# Minibinder substitutions against a Treponema transcription initiation protein

The target was a transcription initiation protein from an unclassified Treponema, or possibly one domain of it.

Target sequence: MKYLLIIGHDDNFGPSQSLISRIMDWNEEMSERKILLDSNPLKPWIEAKTIRVRNGKPEVLPGSFSDSTEKISAYALVSCKSESEAISIACAHPMAMEAVIEVRPIWEDIAAM

Starting binder sequence: EELSEEEYLEEFKKRMRRLLKKGNLKLLKNAFKWYQWFLSPMIPGSKMELHKSDDGKVRFSVELKDKDGKIESFEFDLNDEKKLQ

Folding the sequences together gives this model.
Amino acid sequence: MKYLLIIGHDDNFGPSQSLISRIMDWNEEMSERKILLDSNPLKPWIEAKTIRVRNGKPEVLPGSFSDSTEKISAYALVSCKSESEAISIACAHPMAMEAVIEVRPIWEDIAAM
Amino acid sequence: EELSEEEYLEEFKKRMRRLLKKGNLKLLKNAFKWYQWFLSPMIPGSKMELHKSDDGKVRFSVELKDKDGKIESFEFDLNDEKKLQ
């Protein structure tokens, strides 16, 4: 079963000096275990573009479409045996401790479940 | 323990060499992206580039900009330690 880990932080984010090393260790472990399918950091939300098309008219606005103070900064796509495992590996991610992670189940074929 | 900027670069260099030695190019590129993400908000105006030459050698360069706008540049050859600073 696949889950999207949506990783974010707010303007008060004060990363510890060990954070990046621990993120790299988590990435390597989860990749070796065949859990991590893909993970990337994202450019800051201010570099985003928000697009809507209404009545054939495109509108392109700078920034995120979310008004949350916790802006998306990275993602991880994971393959787990259960939601319990997805939550467990997300709790072990360093950004869960220093920021925030949303665990979002991905819609997939019932036979694959 | 707190690390200086130079100690962070040395730790990152060691990780990149280990991943390159294992032949795991996907993890190497991923580590580079995450380190770049971490450095950008901590040291605004800094740059990193990863280069692969035609002969398969891999190197990266780092440009650090301090609060006063002073720029320090580093180049690292992950395949040939004699060319490292």

All structures and outcomes here were computed predictions, not laboratory measurements.

1. The modeled complex suggested that E2N+F38V loosened binding relative to the starting sequence. In binder helix 2, F38 had rested against target P15 and I20, whereas the smaller valine kept only I20. Binder loop residue 2 also lost most of its contact with target Q17. Either loss could have mattered, and the starting sequence remained the parent sequence.

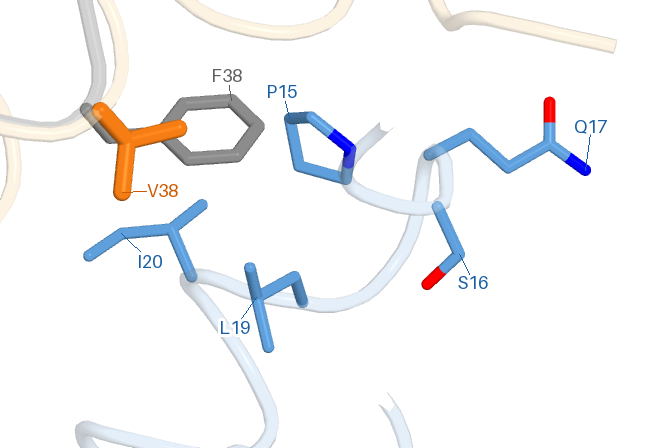
F38V near target P15, Q17 and I20, with the old side chain gray, the new one orange and target residues blue. Here and below, any dashes link polar atoms that lie close in one sampled model; some don't hold up in repeat predictions, and the text doesn't count them.

2. Variant K33A+P41H behaved as an improved binder in the prediction. In helix 2, binder A33 gave up lysine's hydrogen bond to target N40 but still touched target P41. Binder H41 reached target P15, where proline had made no lasting contact, and binder W37 gained a hydrogen bond to target S73. Neither substitution was tested alone, and both entered the parent sequence.

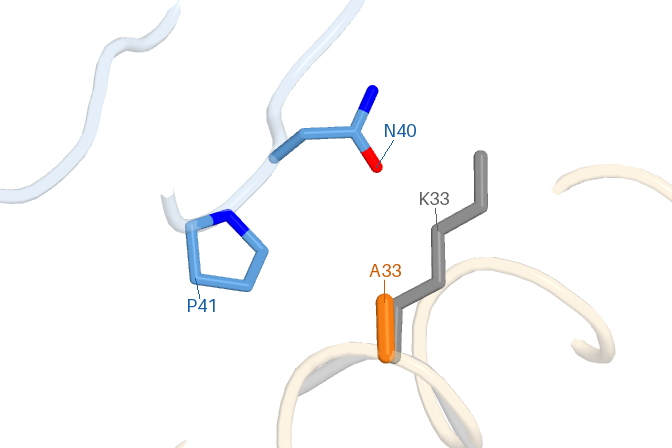
K33A beside target N40 and P41.

3. The predicted effect of W37F+H41F was to lower affinity. Binder W37 had contacted target F13, P15, I20, P41 and M95 and hydrogen-bonded to S73. Phenylalanine, smaller and lacking a donor, merely lay against target P41 and S73. Binder F41 added target H9 and F13 to its P15 contact, apparently without making up the difference.

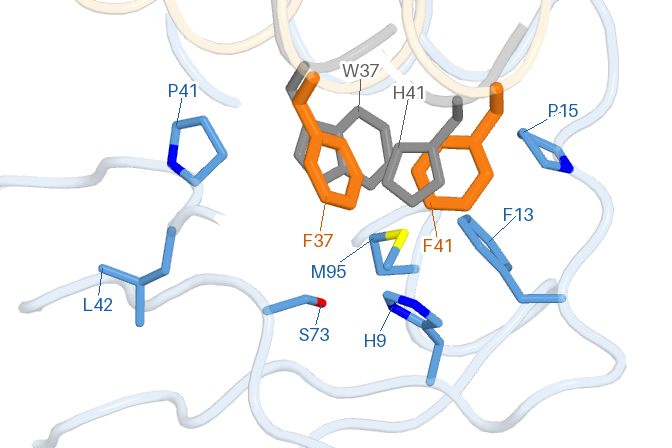
W37F+H41F among target H9, F13, P15, P41, S73 and M95.

4. With A33L+W37Y, the binder was predicted to hold the target less tightly. Binder L33 touched target P41, as alanine had. Binder Y37 hydrogen-bonded to target H9 and S73 but lost F13, P15, I20 and M95. That pointed to position 37, although this design could not separate the substitutions.

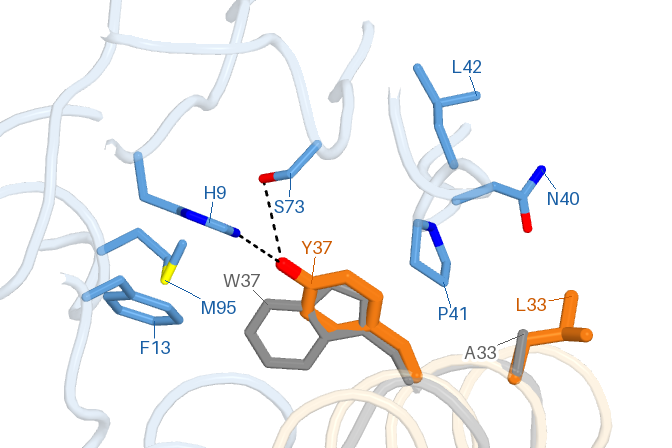
A33L+W37Y with target H9, F13, P41, S73 and M95.

5. In terms of predicted binding, W37Y alone was a step backward from the parent sequence. Tyrosine again bonded to target H9 and S73 and shed the same nonpolar contacts, while binder H41 and M42 came away from target P15. An extra hydrogen bond seemed a poor exchange for tryptophan's broad hydrophobic surface.

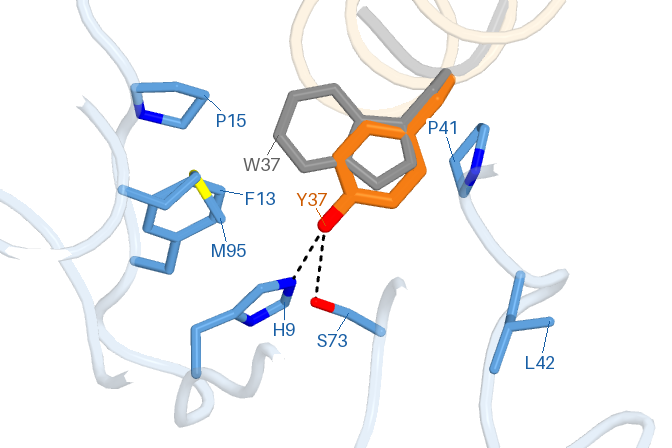
W37Y amid target H9, F13, P15, P41, S73 and M95.

6. Within the binder, F38Y increased computed affinity for the target. Both rings lay against target P15, S16, Q17 and I20, so the contacts did not explain the gain. A hydroxyl may have suited the partly polar surroundings while preserving aromatic packing. F38Y joined K33A+P41H in the parent sequence.

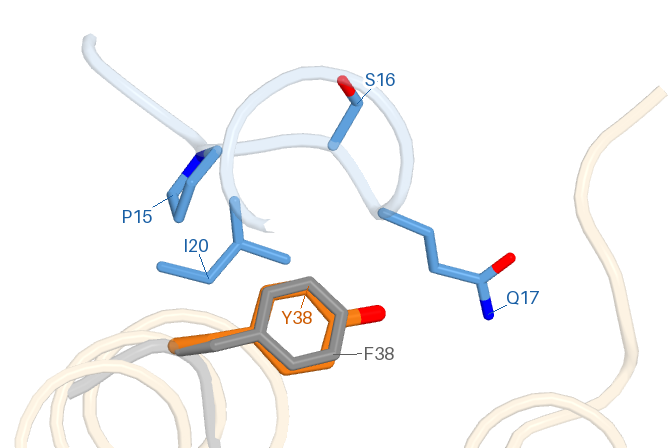
F38Y against target P15, S16, Q17 and I20.

7. Modeling suggested that L27V left binding about the same. In binder helix 2, leucine had spanned target N27, E28 and S31, while the shorter valine reached only E28. Binder W34 also lost target N40. These contacts appeared to contribute little, and the parent sequence was kept.

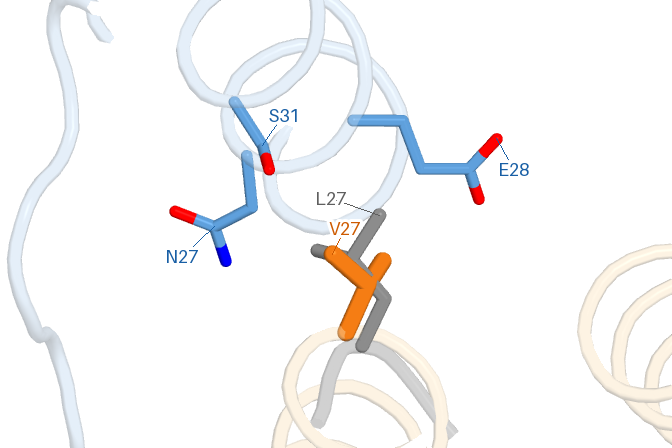
L27V beside target N27, E28 and S31.

8. Variant Y8L was modeled as a compromised binder. In binder helix 1, Y8 had leaned on target Q17 and I20 and hydrogen-bonded to S21. Leucine, with no ring or hydroxyl, retained only target I20. Binder W34 and Y38 also lost target M24 and S16, respectively, hinting that Y8 helped seat the neighboring helix.

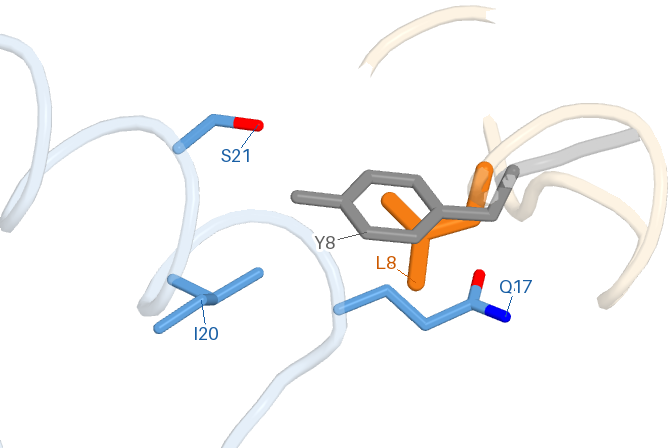
Y8L near target Q17, I20 and S21.

9. As for L27M, it kept predicted affinity essentially unchanged. The flexible methionine covered target N27, E28 and S31 as leucine had, and binder N30 gained packing against target N27. Together with L27V, this suggested a position tolerant of different nonpolar shapes. The parent sequence retained leucine.

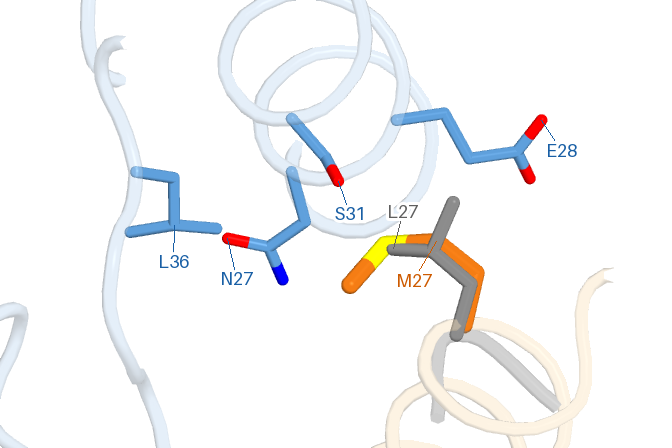
L27M alongside target N27, E28, S31 and L36.

10. With A31V, the modeled binder appeared to bind about as tightly as before. Alanine in binder helix 2 had only grazed target M24. Valine settled against it, but binder W34 lost target M24 and N40, so the added bulk may simply have traded contacts. The substitution was not carried forward.

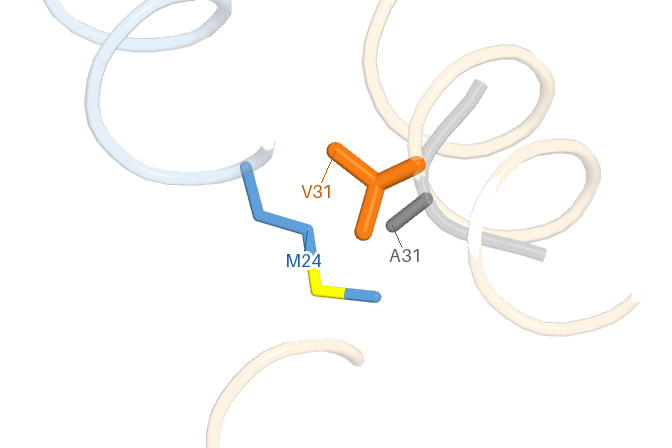
A31V next to target M24.

11. For computed binding, Y8F+N30P was a setback relative to the parent sequence. Binder F8 kept target Q17 but lost I20 and the S21 hydrogen bond. Proline removed binder N30's hydrogen bonds to target N27 and the S39 backbone, and may have distorted helix 2. There, binder K26 lost its bond to the target L37 backbone, and binder W34 lost target M24. Either substitution could have been responsible.

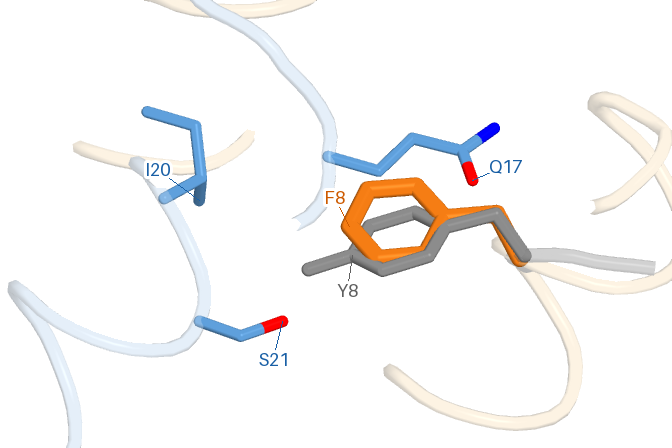
Y8F with target Q17, I20 and S21.

12. The R15L substitution decreased the binder's expected affinity. From binder helix 1, arginine had formed salt bridges with target D25 and E28 and a hydrogen bond to the S21 backbone. Leucine preserved only the packing against target M24. Binder K22 paired with target E28 instead, but the acidic patch apparently still favored a positive charge at position 15.

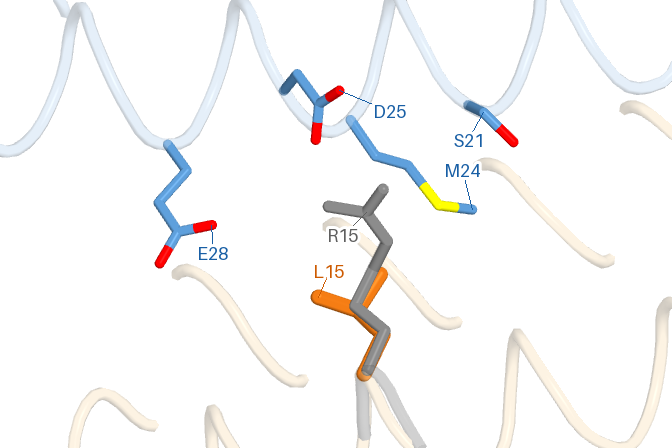
R15L facing target S21, M24, D25 and E28.

13. The modeled complex indicated that M42H+D68S did not appreciably change binding. In binder helix 2, H42 replaced methionine's packing against target P15 with a hydrogen bond to that residue's backbone, perhaps an even exchange. Binder loop position 68 made no persistent target contact in either form. Neither substitution was kept.

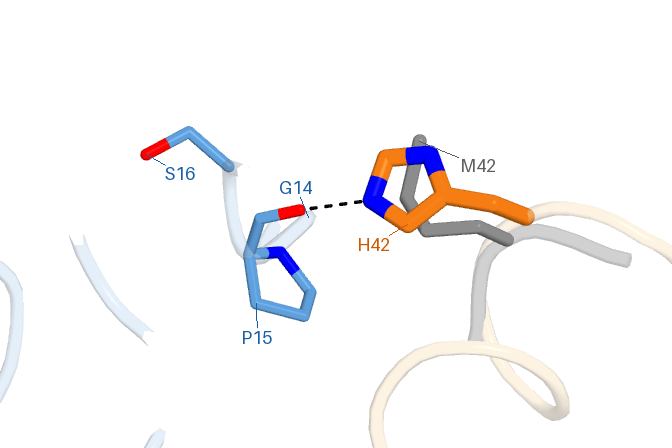
M42H near target G14, P15 and S16.

14. Variant Y35F behaved as a weaker binder in the model. Tyrosine in binder helix 2 had only brushed target M24, and phenylalanine packed more fully against it. The contacts therefore did not account for the loss, and any role of the hydroxyl remained unclear.

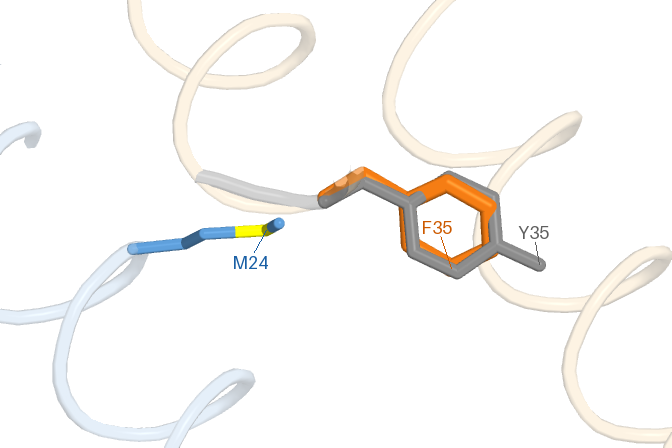
Y35F beside target M24.

15. The computed effect of Y8T was to reduce affinity. Threonine scarcely reached target Q17 and I20 and made no bond to S21, probably because its hydroxyl sat on too short a side chain. As with Y8L, binder W34 lost target M24 and binder Y38 lost target S16.

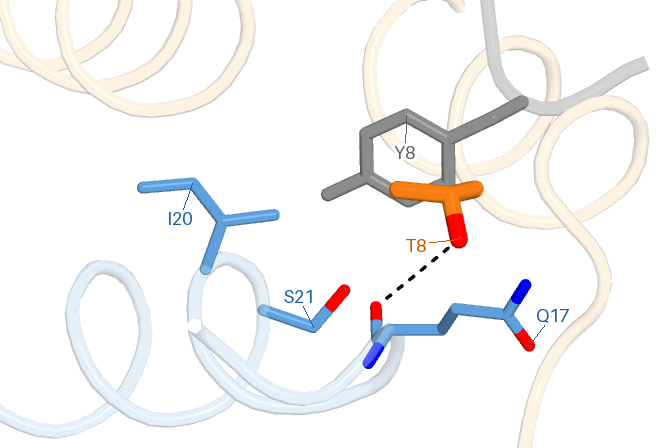
Y8T alongside target Q17, I20 and S21.

16. With M42A, the binder was expected to bind about as tightly as the parent sequence. Alanine gave up most of methionine's contact with target P15. Like the design containing M42H, this suggested that binder position 42 contributed little. The parent sequence stayed as it was.

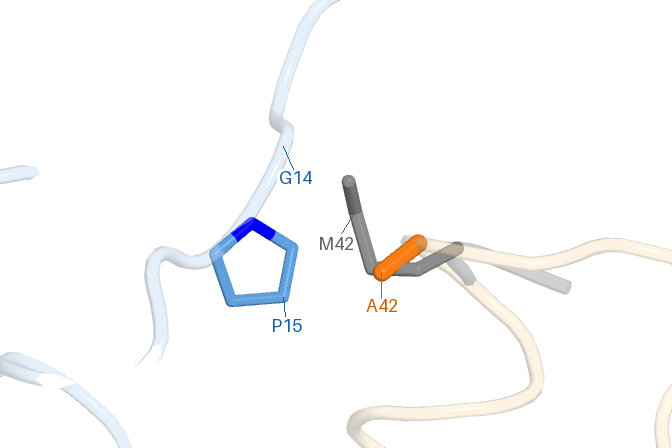
M42A next to target G14 and P15.

The best design carried K33A+F38Y+P41H. It was predicted to bind far better than the starting sequence, with a confidently modeled interface.

Final binder sequence: EELSEEEYLEEFKKRMRRLLKKGNLKLLKNAFAWYQWYLSHMIPGSKMELHKSDDGKVRFSVELKDKDGKIESFEFDLNDEKKLQ

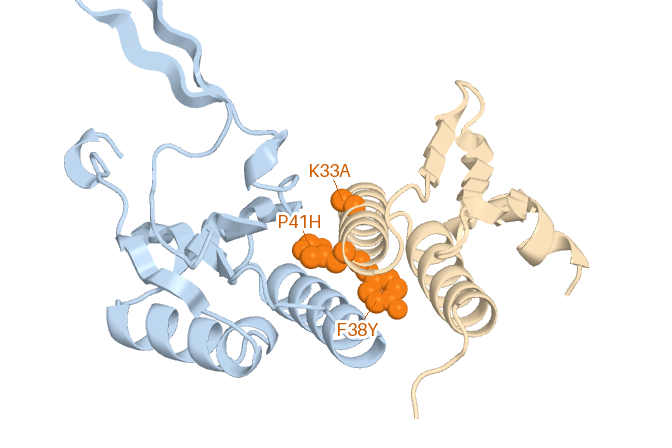
The final complex, with the target pale blue, the binder pale orange and the K33A+F38Y+P41H side chains as orange spheres.

The predictions favored large aromatics on binder helix 2: tryptophan at 37 for the hydrophobic surface around target F13, P15 and M95, and tyrosine at 38 beside target S16 and Q17. Binder W34, never substituted, covered target I20, I23, M24 and A74. On helix 1, they favored tyrosine at 8, long enough to hydrogen-bond to target S21, and arginine at 15 opposite target D25 and E28. Binder A33 and H41 were favored as a pair, while positions 27, 31 and 42 tolerated the substitutions tried. The changes to avoid in the binder were smaller rings at 37, a nonpolar replacement for R15, and loss of tyrosine at 8 or 35.